# Mutating a minibinder against a Chitinophaga DUF2059 protein

The surface that this binder covered on the DUF2059 domain-containing protein of Chitinophaga was largely helical. A phenylalanine-rich stretch near the N-terminus formed one part of it, and later helices contributed leucines and isoleucines interspersed with lysine, arginine and glutamine. The binder was a helical protein of 94 residues.

Target sequence: MKKILFFFAFFLGVHAVQAQASKAPLQDLSGVTTSIMSKLSAKLGLTEVQQPKLTTLVTNFLTQKEQILPLQDTNPTAYTKKLASMQHGLFGAFKRILQADQYTALEALKPPANDVTNVLSKLFY

Starting binder sequence: DELALFLELFIIYVFDEDNEELFAEYGLDFEEALRALRGLSKEEIMELQRLMQRFWGEVWAEFEEDEEGFDDEEIDKKFLEMLREFIERLERRQ

Here is the predicted structure of the unmutated complex.
């Protein structure tokens, strides 16, 4: 499965963010990213070199996730496939940026699927 | 520097050893391509960035016209063909 290239294509296509993809109220993508990065930095002990790399990855992942959200209703099989490819790419990049112990700690932070109060659910689900 | 970050993340995503066989399928030598990208000038990095922006814009335009969008395999093919052409263009300049 070649999911990492699909996510990467979005990562580099910042201008495509202007597409009218999202119909859900996306109130504060920057604020959500800030909350995620605050938690990851604290829980993983991110270095100053790691922080901008993860921030860019999380920002782009959430933006792309918003753009595919309409598929959840119109073509849920395609949505699931694209989200899985995006997540594989994201966590693959995390694994190459993080030290092994940091990545293990990241995996341990995965919230239960029904936890709507944990901001990390937006990465894992 | 934002350009340096862009290129580093491009390399992290694209030049994963798990993708090496895919590179060969589309006529790319993994190590030679990586070496070419690590040698890019600032202007060449900006050119790559603009190509990526155009590539993604085309992917999204087709996605909007057909709700099922591109097959991931077709996206990978188009991406690697674009990357090969970019590298070949750089080599012709030298």
């Amino acid at each position: 499965m070649k999911k990492i290239l699909f996510f990467f294509a979005f990562f580099l296509g910042v201008h495509a963010v202007q597409a009218q993809a999202s119909k859900a109220p996306l109130q504060d993508l920057s604020g959500v990213t800030t909350s995620i990065m605050s938690k990851l930095s604290a829980k993983l002990g991110l270095t100053e070199v790691q922080q901008p790399k993860l921030t860019t990855l999380v920002t782009n992942f959430l933006t792309q996730k918003e753009q595919i959200l309409p598929l959840q209703d119109t073509n849920p099989t395609a949505y699931t496939k694209k989200l899985a490819s995006m997540q594989h790419g994201l966590f693959g990049a995390f694994k190459r940026i993080l030290q092994a112990d940091q990545y293990t700690a990241l995996e341990a932070l995965k919230p239960p699927a029904n936890d709507v109060t944990n901001v990390l659910s937006k990465l894992f689900y | 520097d934002e350009l340096a970050l862009f290129l580093e993340l491009f390399i992290i995503y694209v030049f994963d050893e798990d993708n090496e066989e895919l590179f060969a399928e589309y006529g790319l030598d993994f190590e030679e391509a990586l070496r070419a990208l690590r040698g890019l000038s600032k202007e060449e990095i900006m050119e790559l960035q603009r190509l990526m922006q155009r590539f993604w814009g085309e992917v999204w335009a087709e996605f909007e016209e057909d709700e099922e969008g591109f097959d991931d395999e077709e996206i990978d093919k188009k991406f690697l063909e674009m990357l090969r052409e970019f590298i070949e263009r750089l080599e012709r300049r030298q």

All structures and effects described here were predicted by computation, and none was tested experimentally. Each variant was made from and compared with the best design up to that point, called the parent sequence. Residues belong to the binder unless identified as the target's.

## E8M+F10V+F63L

E8M+F10V+F63L was predicted to weaken binding greatly. In the parent sequence, E8 formed a salt bridge with target K53, F63 packed against target L71 and K82, and F10 had no steady partner. Losing the charge or either ring could have mattered, but the variant could not be placed reliably on the target.

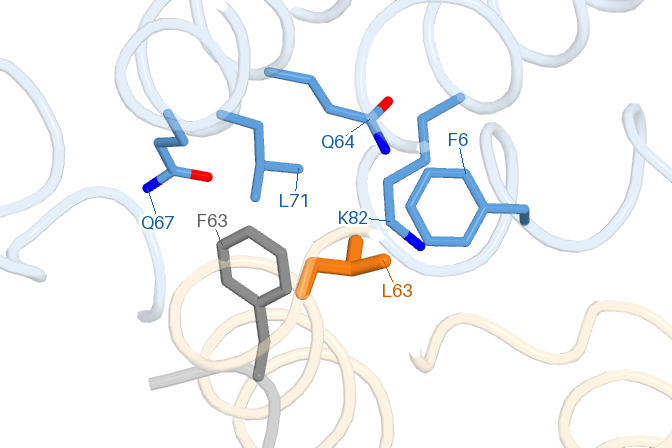
F63L is overlaid on the parent pose near target L71 and K82, with the old side chain gray, the new one orange and target residues blue. The close-ups each come from a single predicted structure, whose polar contacts are dashed; the description keeps to bonds found in a majority of the models.

## F63L+F79R

F63L+F79R was expected to hurt binding. Besides shrinking F63, it put a charged side chain where F79 had rested against target F8. Arginine may have suited that nonpolar neighbor poorly, although no dependable pose emerged to show it.

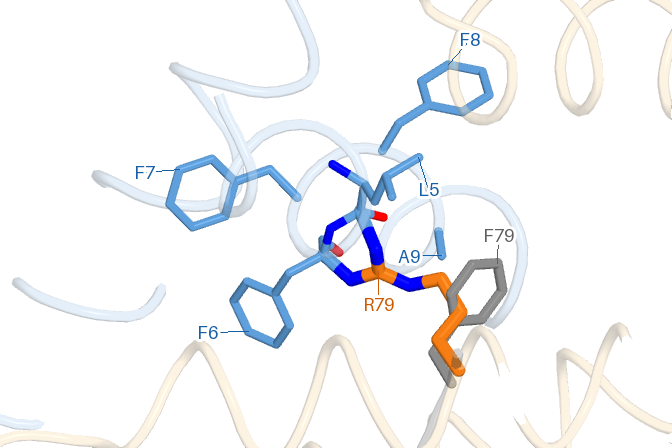
F79R is shown with target residues L5 through A9.

## L5K+E8P+F15Q

A large loss of binding was predicted for L5K+E8P+F15Q. L5 and E8 had both touched target K53, while the F15 backbone hydrogen-bonded to target R96. The new contacts were uncertain, but lysine could have repelled target K53, and proline removed an acid while probably distorting the binder's first helix.

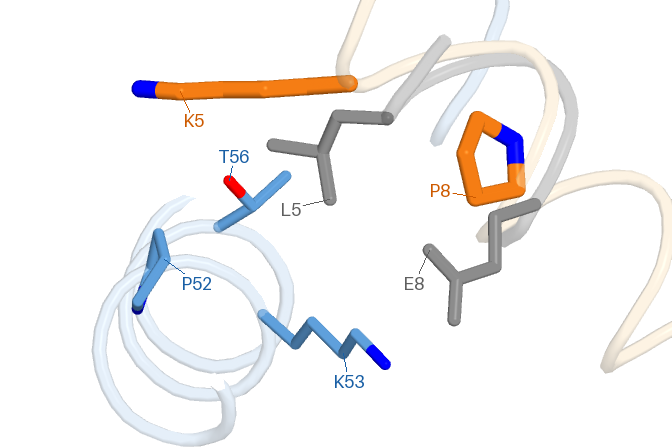
L5K and E8P are overlaid on the parent pose beside target P52, K53 and T56.

## L9N+Y13I

L9N+Y13I was predicted to weaken binding sharply. L9 had packed against target T56 and L57, and Y13 had reached target F7, F8, L57, G89 and A93. With no reliable new pose, one plausible explanation was the cost of burying a polar asparagine in place of leucine, though the tyrosine's loss may have contributed.

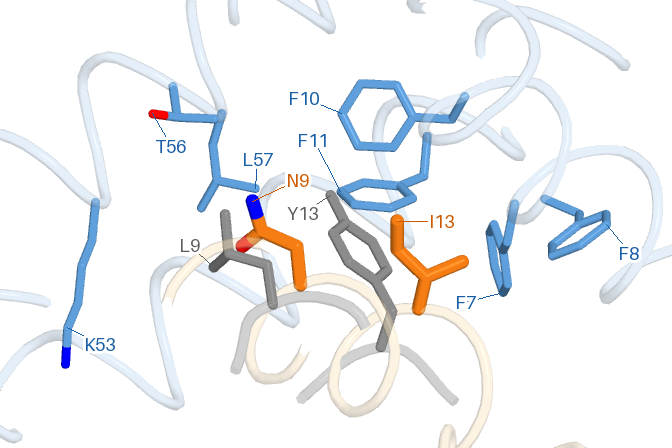
Y13I and L9N appear with target residues including F7, F8, T56 and L57.

## E8P+N19K+L22F

E8P+N19K+L22F was expected to hurt binding severely. N19 had only grazed target I4, and L22 had no consistent contact. The variant's placement was unresolved, but E8P was the likeliest culprit, since proline can supply neither a helical backbone hydrogen-bond donor nor a salt bridge to target K53.

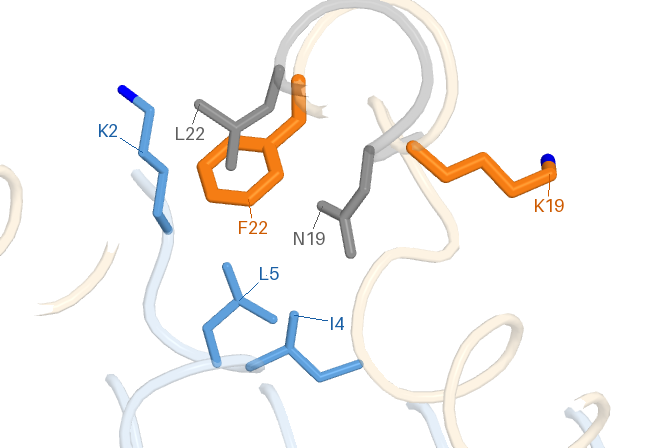
L22F and N19K are overlaid on the parent pose near target K2, I4 and L5.

## E8P+D16N+D76L

For E8P+D16N+D76L, the prediction was much weaker binding. D16 had lightly touched target R96, and D76 had brushed target L5 and F6; their replacements could not be located with confidence. Every variant containing E8P fared badly, consistent with damage to the first helix, although that mutation was never tried alone.

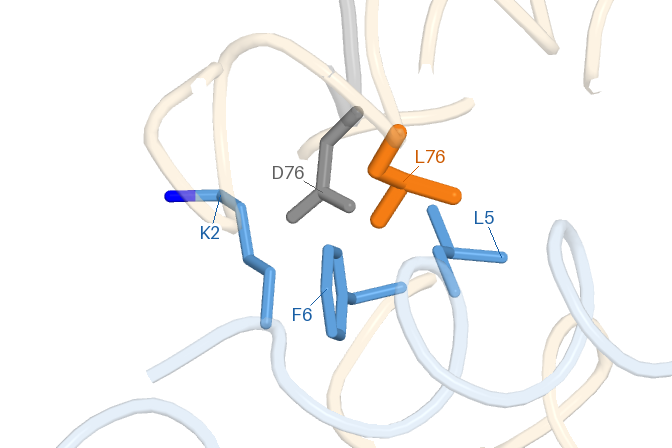
D76L is overlaid on the parent pose near target K2, L5 and F6.

## Y13E+D16T+W60M

Y13E+D16T+W60M was predicted to leave binding about the same, and the parent sequence was retained. E13 kept the tyrosine's contacts with target F7, F8 and G89, lost target L57 and A93, and formed a salt bridge with target R96, against which T16 also packed. M60 kept target I68 but gave up target Q67.

Elsewhere, W56 gained packing with target Q64 and a hydrogen bond to target Q67, while F15 lost its backbone bond to target R96. Gains and losses apparently balanced.

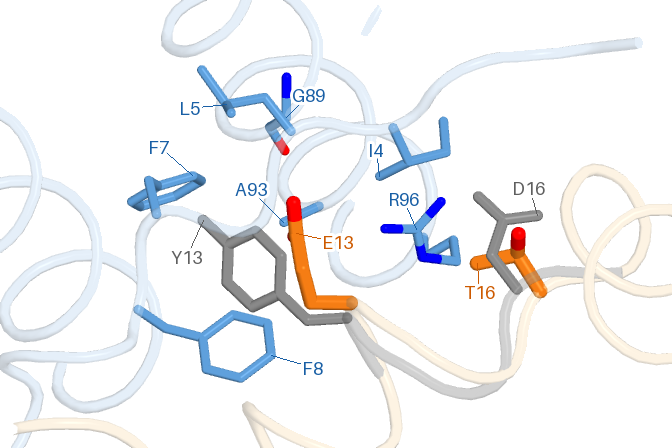
Y13E and D16T are shown with target residues including F7, F8 and R96.

## W56M+D76M

W56M+D76M was expected to hurt binding substantially. The broad ring of W56 had lain against target F6 and F10, whereas D76 had been at the fringe of the interface. No trustworthy pose was obtained, and the old contacts could not establish which methionine was responsible.

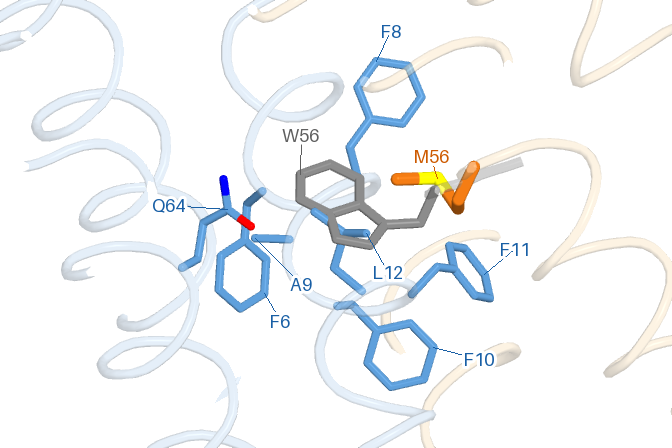
W56M is shown with target residues including F6, F10 and Q64.

## F6H+F10V+W56M

F6H+F10V+W56M was predicted to weaken binding markedly. F6 had packed against target L12, and W56 against the target's phenylalanines. Replacing these and F10 together may have disturbed both the interface and the binder's own core, but the resulting arrangement was uncertain.

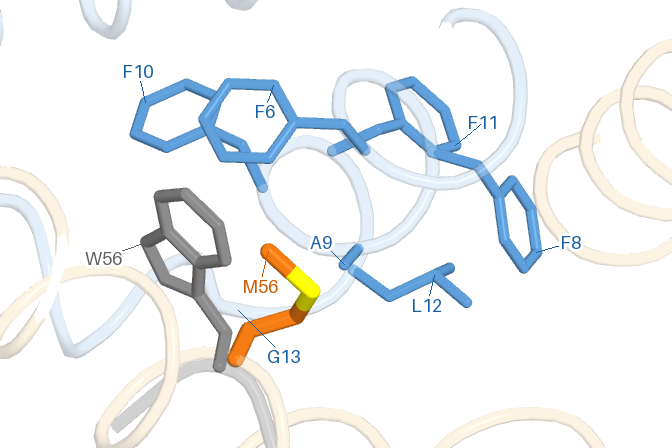
W56M is overlaid on the parent pose near target F6, F10 and L12.

## I12L+Q53A+D76G

Weaker binding was predicted for I12L+Q53A+D76G. I12 had nestled against target A93, R96 and I97, with a backbone hydrogen bond to that arginine, and Q53 had touched target H15. Leucine's different branching, the shortened side chain at 53 or a helix-loosening glycine could each have contributed; no reliable pose distinguished them.

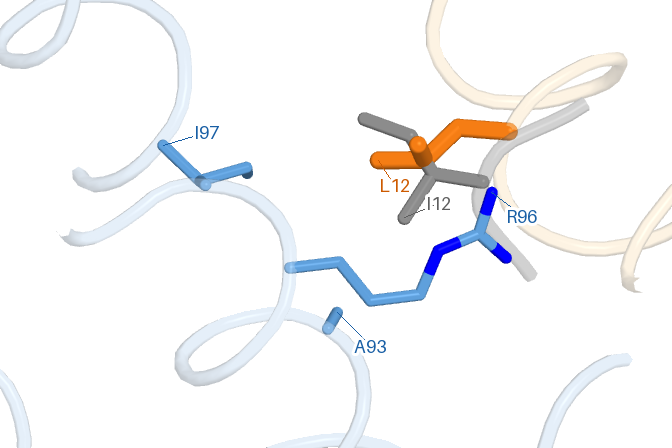
I12L is shown beside target A93, R96 and I97.

## Y13Q+D16T+E67P

Y13Q+D16T+E67P was predicted to strengthen binding and became the parent sequence. Q13 contacted target F7 and F11, a smaller patch than the tyrosine had covered. In the loops, T16 packed against target R96 and P67 against target L71, where the original acids had made only glancing contact. L9 also reached target K53, and E68 met target N75. Closer loop packing may have helped, though no single mutation could be credited.

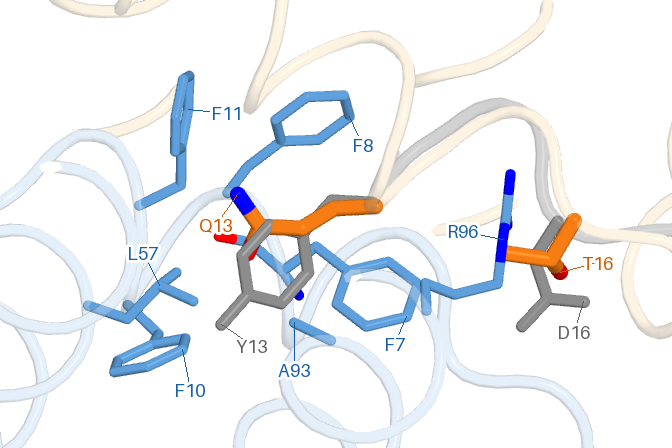
Y13Q and D16T appear with target residues including F7, F11 and R96.

## D18E+G57Q+V59E

D18E+G57Q+V59E was expected to help binding and was carried forward. Contacts at the mutated positions did not explain this: D18 had packed against target K2, E18 only skimmed target H88, and positions 57 and 59 had no steady partners. Elsewhere, W56 gained target F7, F70 gained packing and a backbone hydrogen bond with target K81, and E68 lost target N75. Replacing glycine may have steadied the binder's fourth helix.

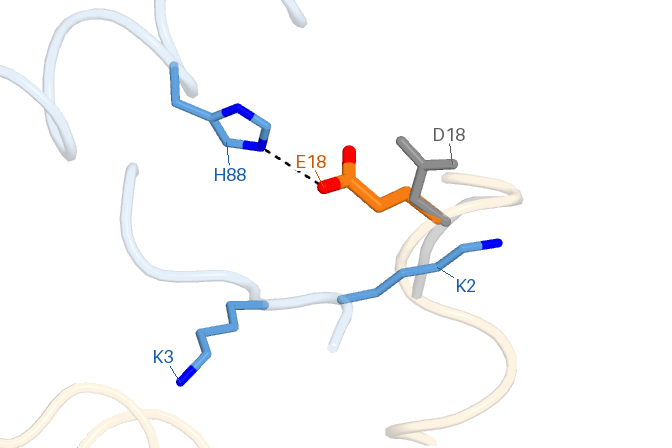
D18E is shown with target K2, K3 and H88.

## E18R+L22F+E64D

E18R+L22F+E64D was predicted to weaken binding greatly. The binder shifted, bringing R18 against target M1, while F22 lost the contacts that L22 had by then made with target K2 and I4. D64 gained a backbone hydrogen bond to target N75 and a salt bridge with target K82. Meanwhile W56 moved from target F7 to target L5, and W60 left target Q67 and I68 for target F6 and K82. The new polar bonds apparently did not repay the displaced packing.

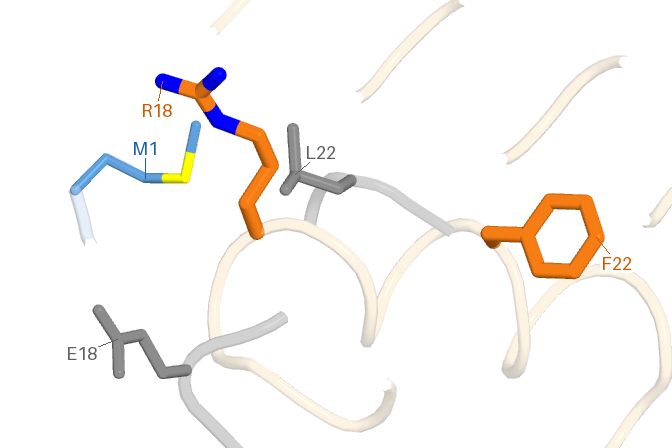
E18R and L22F are shown with target M1, with the parent binder overlaid on the new pose.

## L9G+V14F+E18L+D76P

L9G+V14F+E18L+D76P was expected to hurt binding badly. L9 had contacted target K53, T56 and L57, V14 had met target F7, and E18 had grazed target H88. In this parent sequence, D76 lay against target K3, I4 and L5 and hydrogen-bonded to the backbone of target I4. The variant had no dependable pose; glycine and proline probably sacrificed contacts while destabilizing their helices.

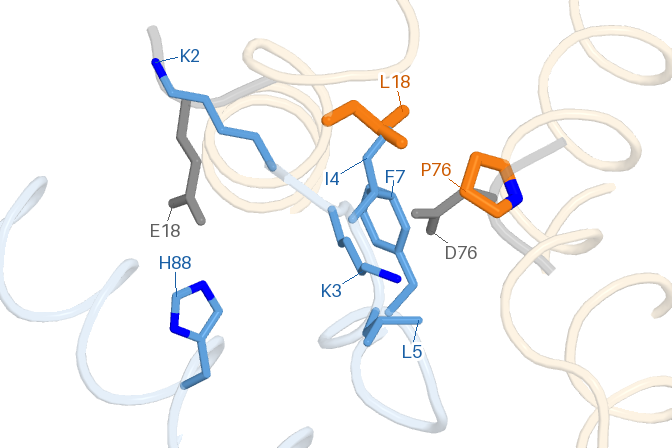
D76P and E18L are overlaid on the parent pose near target K3, I4 and H88.

## W56S+W60M

Stronger binding was predicted for W56S+W60M, which became the parent sequence. S56 touched target F11 where W56 had touched target F7, and M60 preserved the packing against target Q67 and I68. F63 gained target A78, although D72 and D76 lost target K3. Smaller side chains may have let the fourth helix settle more closely. Tryptophan at 56 was thus dispensable here, despite the poor predictions for W56M in other combinations.

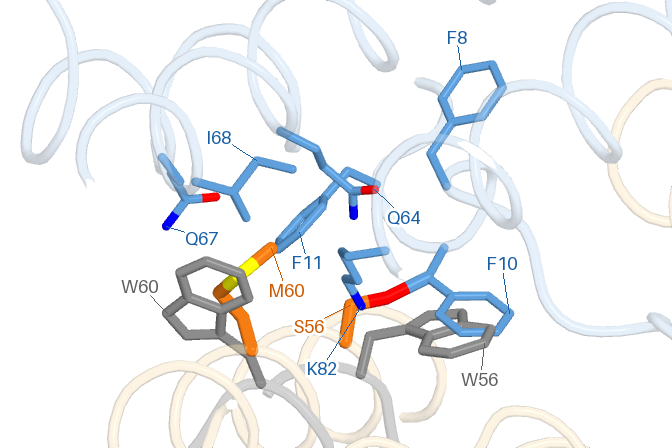
W56S and W60M appear with target residues including F11, Q64, Q67 and I68.

## E20R+A24K+L40A+E64L

E20R+A24K+L40A+E64L was expected to help binding, and all four mutations were kept. Positions 20, 24 and 40 had no steady target contact before or after. E64 had barely reached target Q67, whereas L64 packed against target I68 and L71. E8 also gained packing with target K53, while F70 lost target K81 and K82. Matching leucine to a nonpolar patch was the most direct explanation, although that mutation was not isolated.

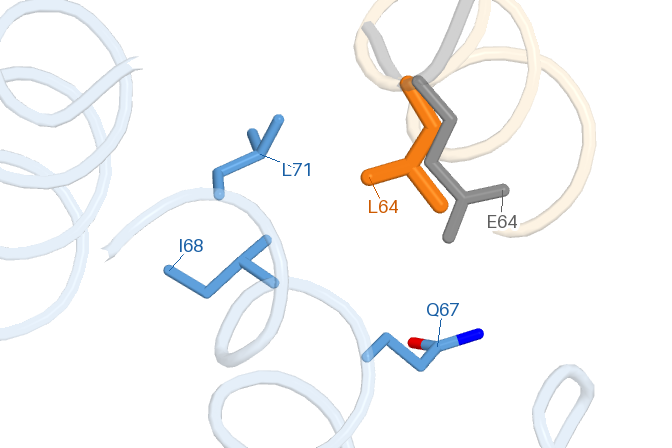
E64L is shown beside target Q67, I68 and L71.

## L5F+E18K

L5F+E18K was predicted to weaken binding. F5 extended the leucine's contact with target K53 to target P52 and T56. E18 had by now packed against target K2 and hydrogen-bonded to target H88, but K18 merely brushed the histidine. M52 and F55 gained target F8, while E8, L9 and L64 lost packing with target K53, L57 and L71, respectively. The larger ring may have displaced its neighbors, and lysine may have been unwelcome near target K2.

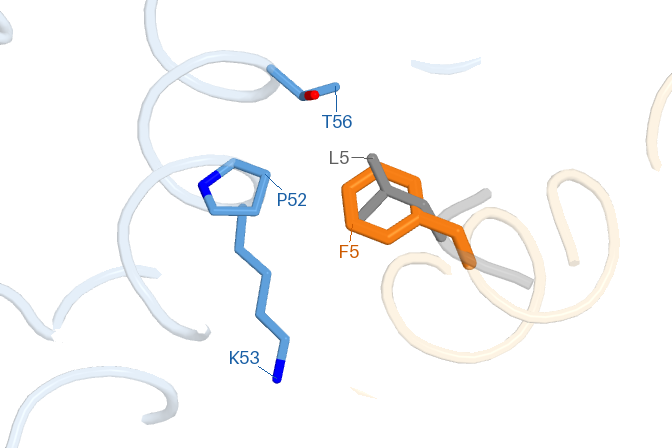
L5F is shown beside target P52, K53 and T56.

## F63Q+E73W

F63Q+E73W was expected to hurt binding. F63 had sat among target I68, L71, A78 and K82. Q63 touched target F6 and K82 and hydrogen-bonded to the latter, but left the rest of that patch. F55 gained target F6, while L64 lost target I68 and E59 lost a salt bridge with target K82. Position 73 only grazed target K3 in either form, so lost hydrophobic packing at 63 seemed the likelier cause.

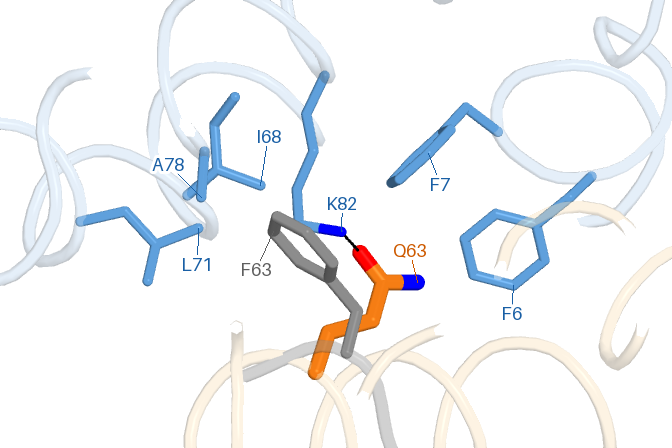
F63Q appears with target residues including I68, L71, A78 and K82.

## The final design

The best design came from E20R+A24K+L40A+E64L and was predicted to bind far more strongly than the starting binder, with a confidently modelled interface. Altogether it carried Y13Q+D16T+D18E+E20R+A24K+L40A+W56S+G57Q+V59E+W60M+E64L+E67P.

Final binder sequence: DELALFLELFIIQVFTEENRELFKEYGLDFEEALRALRGASKEEIMELQRLMQRFSQEEMAEFLEDPEGFDDEEIDKKFLEMLREFIERLERRQ

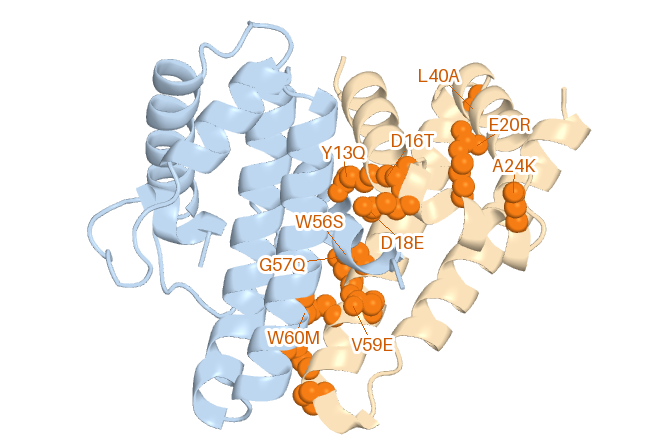
The final complex is shown with the target pale blue, the binder pale orange and side chains that differ from the start as orange spheres.

## What the target wanted from a binder

Because mutations always came in groups, the preferences at single positions remained inferences. Along the first helix, the predictions favored an acid at 8 for target K53, leucines at 5 and 9 for the surface around target K53 and L57, and isoleucine at 12 for target A93, R96 and I97. Polar glutamine was acceptable at 13, and threonine at 16 supplied packing against target R96.

On the fourth helix, they favored a small serine at 56, which in the final model hydrogen-bonded to target Q64, followed by nonpolar M60, F63 and L64. Together with P67 in the next loop, these nonpolar residues covered target I68 and L71. F79 provided an aromatic partner for target I4 and F7. Acids completed the final interface, with E18 bonding to target H88, E59 to target K82, D72 to target K3 and D76 to the backbone of target I4.

The predictions disfavored combinations that put proline or glycine into contacting helices, removed the acid at 8, 18 or 76, or made position 9, 63 or 79 polar. Overall, they favored intact helices and well-fitted nonpolar side chains, supported by acids facing the target's lysines.